A phenylalanine, set in a strand among leucines and valines, is the most distinctive residue of this site on a gammaproteobacterial hydroxyacylglutathione hydrolase. The binder is a nanobody, numbered sequentially rather than by an antibody scheme. Every structure and binding outcome here is a computed prediction, not an assay result.

Target: MYQLTTIPALETNYIWLLTNDKQQTVIVDPSTAKPVIDYLSRHSLKPVAILLTHHHDDHTAGVAELVKAYPEILVFGSATIQQKLQLPVHTVHESDKVQLENFDFQVIETPGHTLDHVVYYQAPYLFCGDTLFAGGCGRIFEGTHEQMFNSLKKLYQLPNQTLICCAHEYTLDNFKFALSVLPDDIDLLAQFEKIKELRKDNKITLPTTLELEKRTNLFLRWDDERIQQKLQITDSEQVFSKLRTMKDRF

Starting nanobody: QVQLQESGGGLVQAGGSLRLSCAASGSISSDYLMGWYRQAPGKEREFVATIYRSGSTNYADSVKGRFTISRDNAKNTVYLQMNSLKPEDTAVYYCAVKNPLNLRSVESVDYWGQGTQVTVSS

In silico complex, binder last:
Amino acid sequence: MYQLTTIPALETNYIWLLTNDKQQTVIVDPSTAKPVIDYLSRHSLKPVAILLTHHHDDHTAGVAELVKAYPEILVFGSATIQQKLQLPVHTVHESDKVQLENFDFQVIETPGHTLDHVVYYQAPYLFCGDTLFAGGCGRIFEGTHEQMFNSLKKLYQLPNQTLICCAHEYTLDNFKFALSVLPDDIDLLAQFEKIKELRKDNKITLPTTLELEKRTNLFLRWDDERIQQKLQITDSEQVFSKLRTMKDRF
Amino acid sequence: QVQLQESGGGLVQAGGSLRLSCAASGSISSDYLMGWYRQAPGKEREFVATIYRSGSTNYADSVKGRFTISRDNAKNTVYLQMNSLKPEDTAVYYCAVKNPLNLRSVESVDYWGQGTQVTVSS
């Protein structure tokens, strides 16, 4: 049995904690260290590893202080992260497994947002950083539209009950874009009302499920006939690419 | 820096037993595994067994039921009890300290011992 915890940080970031029944805790994308250290201390949790999805500062800036506070903590990430941090980082690649006592994550490479982007999957938890969001996907800064499309196709194949533990609170803005494309979509309208209620009270909208994202996230609905007709595009990759371009201009 | 010293290898008849030991100098992270790999002549180095600090174990299929890995955390020492030895167990056995990435992979090993020869005669 695992407990999933979120720690808000910076303007939109979430630091994810996954804790097992032995109080061992994995930290994902620590934007900053202090609130993580405070939480671990207050709950008597034993941090065992940091999982890093990509090299951007808002996902890595807490690592050095966490390693100083917990010198035996293991750090996993891309070779780009290893080079950037100048710390002992265990580099990960497609299909690698991060195997800790009572943890077993599969690594999936998801280039697009950045070239070094990876996600960590231990059913039902998917720590997907800036590749997949609730209602959206990451902007493409280093990769190509083809790379991001193929990366999202990999995640699409995971079980429907997969929990999408992404790194940013972008859900409200993502649904505003989605409704600008499909203003009468029943699934979008229903979910948008729930999201508005949560955000009115500054409440987290995450995790979401892959099942819900397949119904509401336009960046996973590349085969949807209504979207294809709206855009006058039937090729799935071209649908994705057009939606990403439209969102970047929105 | 971690240094590993194996002992307990030797020549034994098929069906016999040997016990390997490996002492580690230095500090090992509590989440690192200790383990054993082996390399027969002309073959690649292969996984034999690993053990967590907690005592949880993993074995290669070829040795499961015949070999037992154990560790003494106070002495930073790992052991491999090898029973019902076969000529195909003949190899240099290497002690390893490794991170938990790709449990069976040689690439995840951070520190290797020098190796100890085990020879099983028919």
């Amino acid at each position: 049995m695992y407990q999933l915890t979120t720690i808000p940080a910076l303007e939109t970031n979430y630091i994810w904690l996954l804790t097992n029944d032995k109080q061992q805790t994995v930290i994902v994308d620590p934007s900053t260290a202090k609130p993580v250290i405070d939480y671990l201390s207050r709950h008597s949790l034993k941090p065992v590893a940091i999982l890093l999805t990509h090299h951007h500062d808002d996902h890595t800036a807490g690592v050095a202080e966490l390693v100083k506070a917990y010198p035996e903590i293991l750090v996993f990430g891309s070779a780009t992260i290893q080079q950037k941090l100048q710390l002992p980082v265990h580099t990960v690649h497609e299909s690698d497994k991060v195997q800790l006592e009572n943890f077993d994550f599969q690594v999936i490479e998801t280039p697009g947002h950045t070239l070094d982007h990876v996600v960590y999957y231990q059913a039902p938890y998917l720590f997907c950083g800036d590749t997949l969001f609730a209602g959206g996907c990451g902007r493409i800064f280093e990769g190509t539209h083809e790379q991001m499309f193929n990366s999202l196709k990999k995640l699409y194949q995971l079980p429907n009950q997969t929990l999408i533990c992404c790194a940013h609170e972008y859900t409200l803005d993502n649904f505003k874009f989605a409704l600008s494309v499909l203003p009468d979509d029943i699934d979008l309208l229903a979910q948008f009302e729930k999201i508005k209620e949560l955000r009115k009270d500054n409440k987290i909208t995450l995790p979401t499920t892959l099942e819900l994202e397949k119904r509401t996230n336009l960046f996973l609905r590349w085969d949807d006939e209504r979207i294809q007709q709206k855009l006058q595009i039937t090729d799935s990759e071209q649908v994705f690419s057009k939606l990403r371009t439209m969102k970047d201009r929105f | 820096q971690v240094q590993l010293q194996e002992s307990g290898g030797g020549l034994v008849q098929a069906g016999g037993s040997l016990r390997l030991s490996c002492a580690a100098s230095g500090s090992i992270s509590s989440d690192y595994l200790m383990g054993w790999y082996r390399q027969a002549p002309g073959k690649e180095r292969e996984f034999v067994a690993t053990i967590y600090r907690s005592g949880s174990t993993n074995y290669a299929d070829s040795v499961k039921g015949r070999f037992t890995i154990s560790r003494d955390n106070a002495k930073n020492t790992v052991y491999l009890q090898m029973n019902s030895l076969k000529p195909e167990d003949t190899a240099v056995y290497y002690c390893a300290v490794k991170n938990p990435l790709n449990l069976r992979s040689v690439e995840s090993v951070d520190y290797w011992g020098q190796g100890t020869q085990v020879t099983v005669s028919s």

Each design changes the incumbent, the best nanobody so far, and is compared with it.

Q: What happens when CDR1 changes from tyrosine 32 to methionine?

A: The design is predicted to bind worse. Tyr32 only grazes the target's His90, and with methionine no reliable pose emerges. So light a contact does not explain the loss.

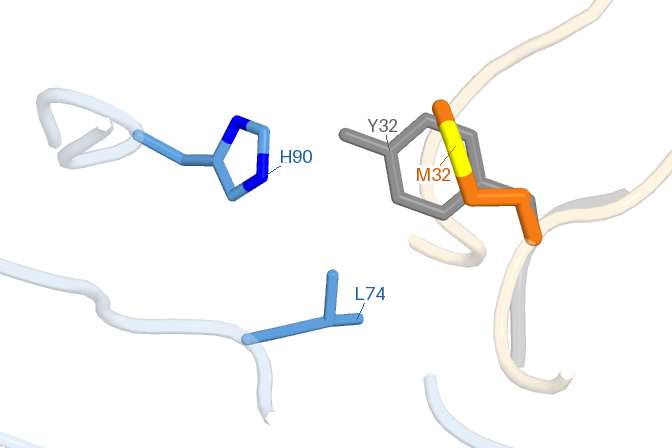
Tyrosine 32 to methionine on the earlier pose near Leu74 and His90, with the old side chain gray, the new one orange and target residues blue. Throughout, dashed lines are the polar contacts of just the one model drawn; the description keeps to bonds found in a majority of the models.

Q: How about serine 54 to asparagine, in CDR2?

A: Predicted binding is far worse. Ser54 hydrogen-bonds to the target's Glu101, while the variant cannot be placed with confidence. Asparagine also donates hydrogen bonds, so the short reach of serine's hydroxyl may be what suits this spot.

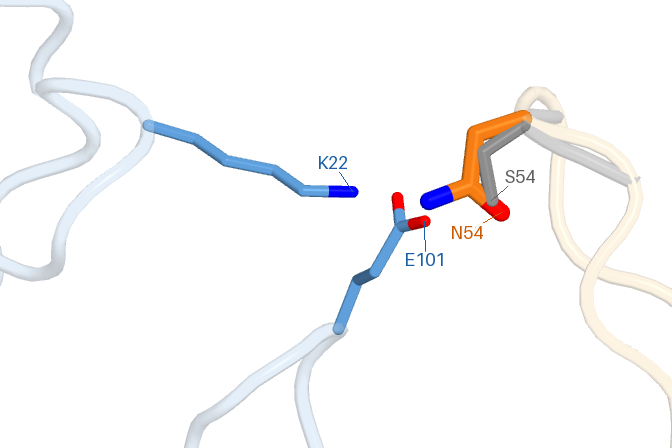
Serine 54 to asparagine on the earlier pose, with the target's Lys22 and Glu101.

Q: What if serine 56 to tyrosine in CDR2 accompanies leucine 101 to asparagine in CDR3?

A: The pair is predicted to bind worse. Ser56 merely brushes the target's Glu101, whereas Leu101 nestles against its Phe76, Val92 and Val98. The new pose is uncertain. A polar amide seems a poor match for that hydrophobic patch, but either change could be responsible.

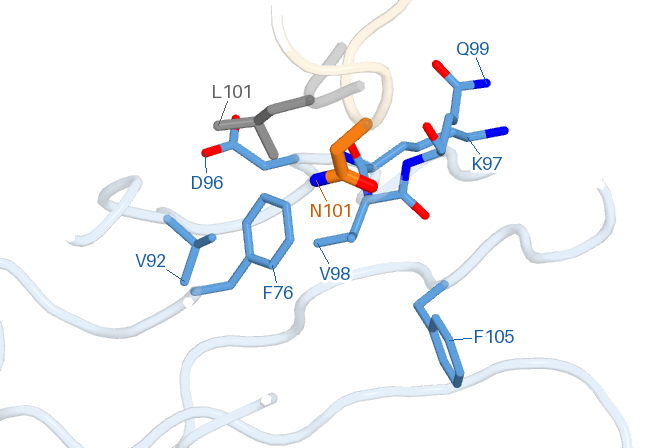
Leucine 101 to asparagine on the earlier pose, near the target's Phe76, Val92 and Val98.

Q: What does proline 100 to alanine do in CDR3?

A: It is predicted to bind far worse. Pro100 rests on the target's Leu100 and forms a backbone-to-backbone hydrogen bond with its Gln99. Alanine yields no dependable pose, perhaps because proline's ring both fills space and holds the loop in shape.

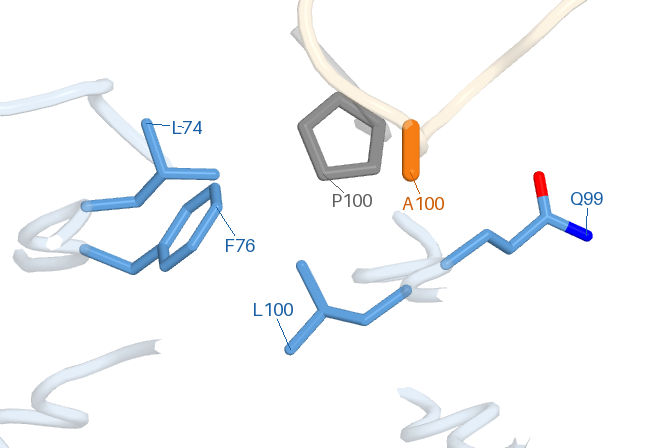
Proline 100 to alanine on the earlier pose, with the target's Leu74, Phe76, Gln99 and Leu100.

Q: And asparagine 102 to glutamate, further along CDR3?

A: This design is expected to bind far worse. Asn102 lies against the target's Asp96, hydrogen-bonds to it, and engages the backbone of its Lys97 through both side chain and backbone. The variant has no trustworthy pose. Glutamate cannot donate as an amide does, and its charge probably repels Asp96.

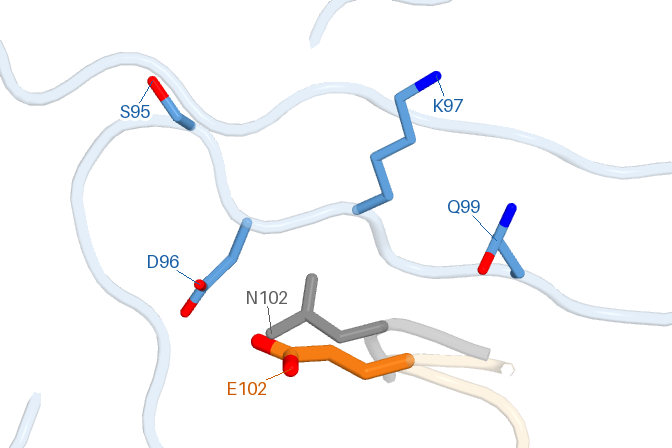
Asparagine 102 to glutamate on the earlier pose, with the target's Ser95, Asp96, Lys97 and Gln99.

Q: How does threonine 57 to alanine, in CDR2, fare?

A: It is predicted to bind far better and becomes the incumbent. Neither residue keeps steady contact with the target, so the contacts leave this gain unexplained. An effect on the loop's shape is possible.

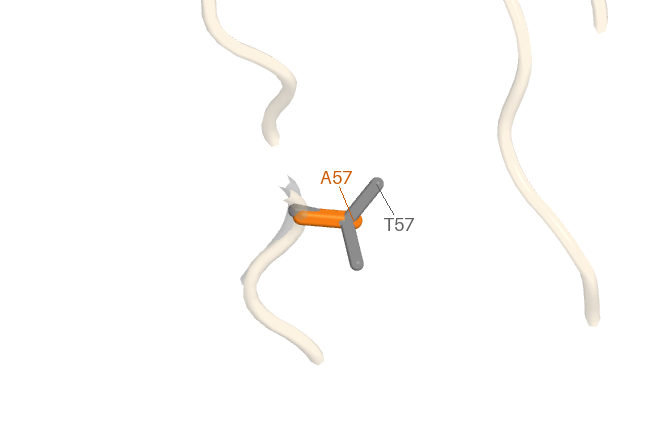
Threonine 57 to alanine, with no target residue close enough to draw.

Q: What comes of leucine 103 to isoleucine plus glutamate 107 to serine, both in CDR3?

A: Predicted binding is better, and both changes carry forward. Like leucine, Ile103 leans on the target's Gln99 and hydrogen-bonds to it through its backbone. Position 107 makes no lasting contact in either form. Isoleucine's branching might steady the loop, or shedding a negative charge might suit this acidic site, but neither change is tested alone.

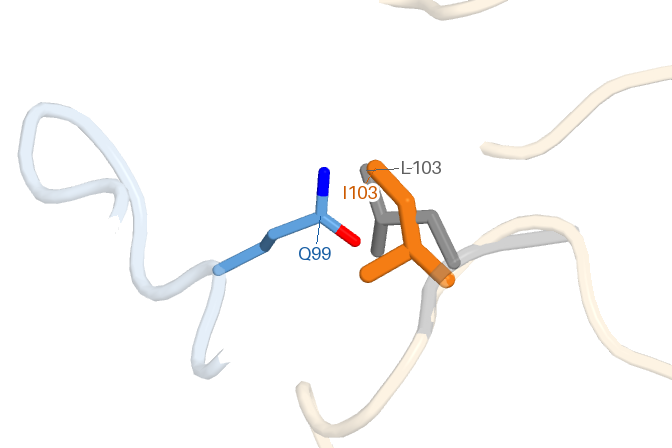
Leucine 103 to isoleucine, beside the target's Gln99.

Q: What about tyrosine 52 to serine, in CDR2?

A: The design is predicted to bind far worse. In the incumbent, Tyr52 covers the target's Leu100 and Glu101 and hydrogen-bonds to the backbone of its Gln99. Serine only skims the target's Leu74, and the pose moves. The binder's Asp31 picks up the target's His90, but its Ser30, Tyr32 and Ser54 let go of Glu72, Leu74 and Glu101, respectively. A hydroxyl without the ring seems insufficient.

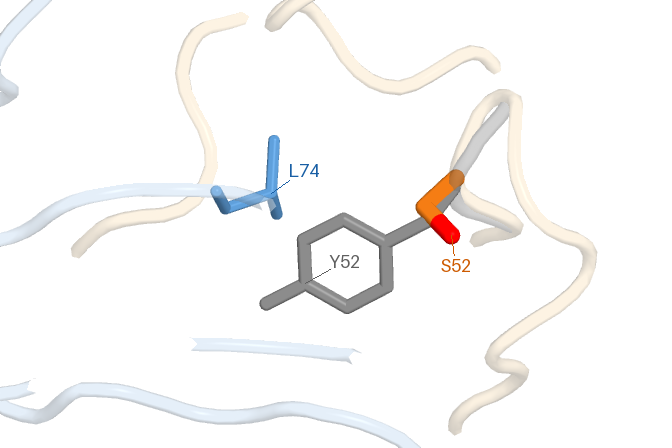
Tyrosine 52 to serine near the target's Leu74, with the old binder laid onto the new pose.

Q: And tyrosine 52 to leucine?

A: Again, predicted binding is far worse. Leu52 settles on the target's Leu74 instead of tyrosine's partners, and the nanobody shifts. Its Ala57 and Asn58 gain hydrogen bonds to the target's Glu101, but the same Ser30, Tyr32 and Ser54 contacts disappear. Hydrophobicity alone apparently cannot replace tyrosine's reach and hydrogen bonding.

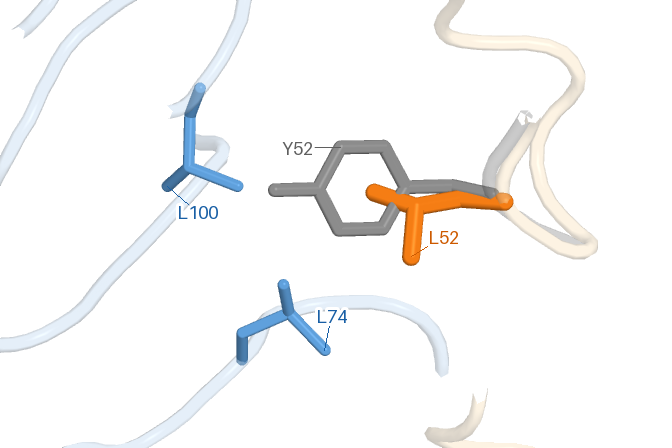
Tyrosine 52 to leucine near the target's Leu74 and Leu100, with the old binder laid onto the new pose.

Q: What follows from asparagine 99 to lysine with isoleucine 103 to leucine, in CDR3?

A: Together they are predicted to bind far worse. Lys99 still sits against the target's His90, and Leu103 keeps the contacts with its Gln99, but the binder's Tyr32 comes off the target's Leu74. The long lysine may disturb nearby CDR1, though the two changes cannot be separated.

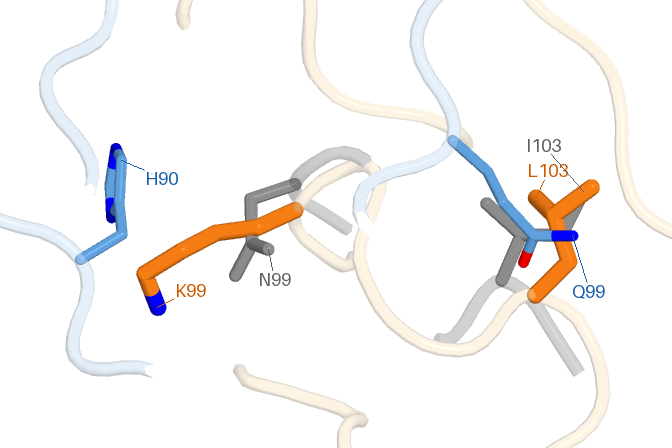
Asparagine 99 to lysine and isoleucine 103 to leucine, with the target's His90 and Gln99.

Q: How does aspartate 31 to leucine play out in CDR1?

A: It is predicted to bind better, giving a new incumbent. Asp31 lies against the target's Leu74, while Leu31 reaches its Val48 and Leu100 as well. A hydrocarbon side chain probably suits this greasy surface better than a carboxylate, which is costly to take out of water.

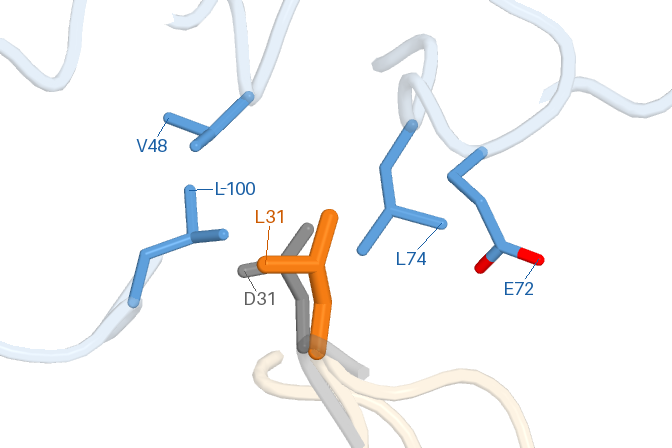
Aspartate 31 to leucine, with the target's Val48, Glu72, Leu74 and Leu100.

Q: What if tyrosine 52 to valine is combined with asparagine 99 to glutamine?

A: The combination is expected to bind far worse. Gln99 on the binder hydrogen-bonds to the target's His90, but Val52 hardly reaches its Leu74 and Leu100, and tyrosine's hydrogen bond is gone. As the pose shifts, the binder's Leu31 trades the target's Val48 and Leu100 for Pro88, and Tyr32 leaves Leu74. This resembles the other Tyr52 replacements, although glutamine may contribute.

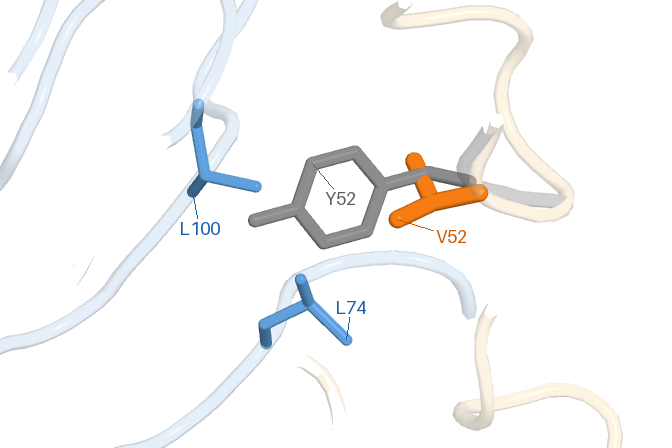
Tyrosine 52 to valine near the target's Leu74 and Leu100, with the old binder laid onto the new pose.

Q: What does asparagine 99 to threonine do alone?

A: Predicted binding is worse. Threonine keeps the contact with the target's His90, but CDR1 rearranges. Its Ile28 and Ser29 meet the target's Glu72 and Tyr32 meets Leu100, while Leu31 loses Val48, Leu74 and Leu100. Asn99 may help position CDR1, since every design replacing it loses some packing there.

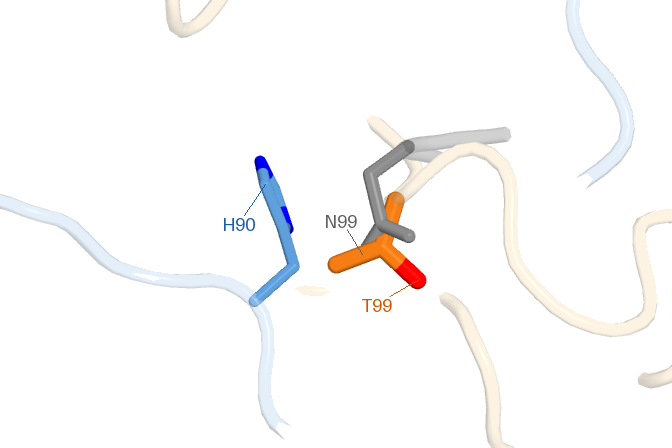
Asparagine 99 to threonine, beside the target's His90.

Q: How about serine 56 to lysine, in CDR2?

A: It is predicted to bind about the same, so the incumbent stays. Lysine lies against the target's Glu101, which serine only brushes. The opposite charges look well matched, but an exposed, flexible pairing may add little.

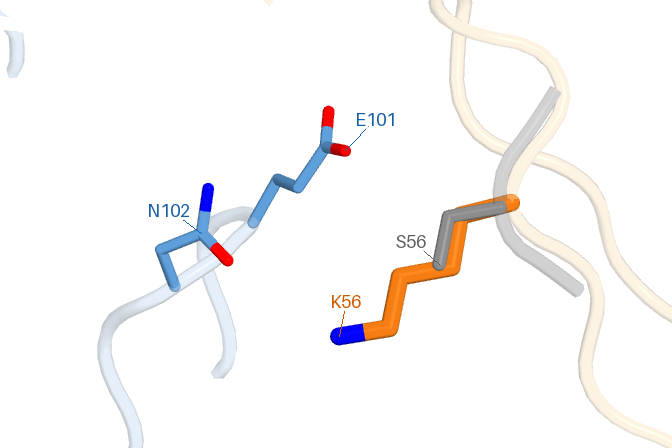
Serine 56 to lysine, with the target's Glu101 and Asn102.

Q: What does proline 100 to alanine do in the present incumbent?

A: Once more, the design is predicted to bind far worse. Pro100 now contacts the target's Leu74 as well as Leu100 and keeps its backbone bond with Gln99. Alanine again leaves the pose unresolved, suggesting that gains elsewhere cannot compensate for the ring.

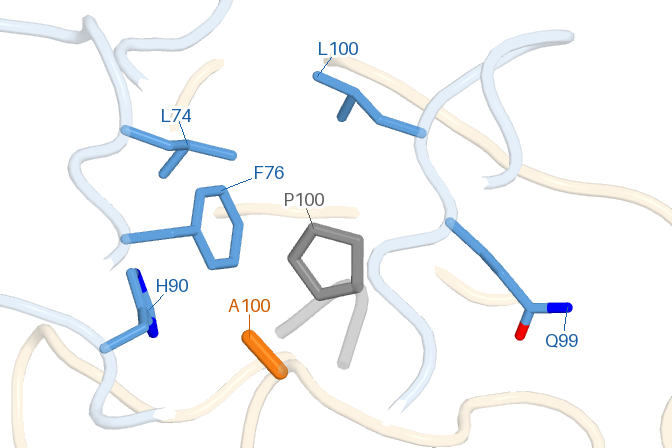
Proline 100 to alanine, with the target's Leu74, Phe76, His90, Gln99 and Leu100.

The best design overall carries aspartate 31 to leucine, threonine 57 to alanine, leucine 103 to isoleucine and glutamate 107 to serine. It is predicted to bind far better than the start, with a confidently modelled interface.

Final nanobody: QVQLQESGGGLVQAGGSLRLSCAASGSISSLYLMGWYRQAPGKEREFVATIYRSGSANYADSVKGRFTISRDNAKNTVYLQMNSLKPEDTAVYYCAVKNPLNIRSVSSVDYWGQGTQVTVSS

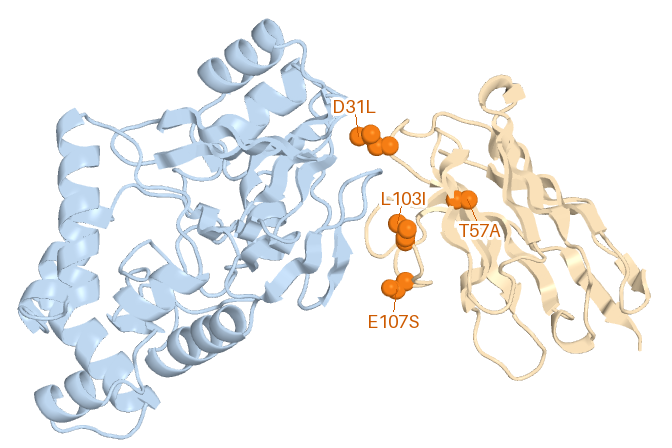
The final complex, with the target pale blue, the binder pale orange and side chains that differ from the start as orange spheres.

For this target, the predictions favor a CDR3 that pairs with the backbone at the target's Lys97 and Gln99. On the binder, that means a rigid Pro100, a hydrophobic Leu101 against Phe76, Val92 and Val98, and a neutral Asn102 donating to Asp96. In CDR2, they favor aromatic Tyr52 across the target's Leu100 and Glu101, small Ser54 bonding to that glutamate, and alanine at 57. In CDR1, Leu31 suits the target's Val48, Leu74 and Leu100, with Tyr32 against Leu74 and His90 and Asn99 of CDR3 also on His90. Ile103 and Ser107 are favored as a pair.

The predictions argue against a negative charge facing the target's Asp96, charge on its Leu74 patch, smaller residues at binder position 52, and loss of the proline. New contacts do not appear to pay when they displace the established ones.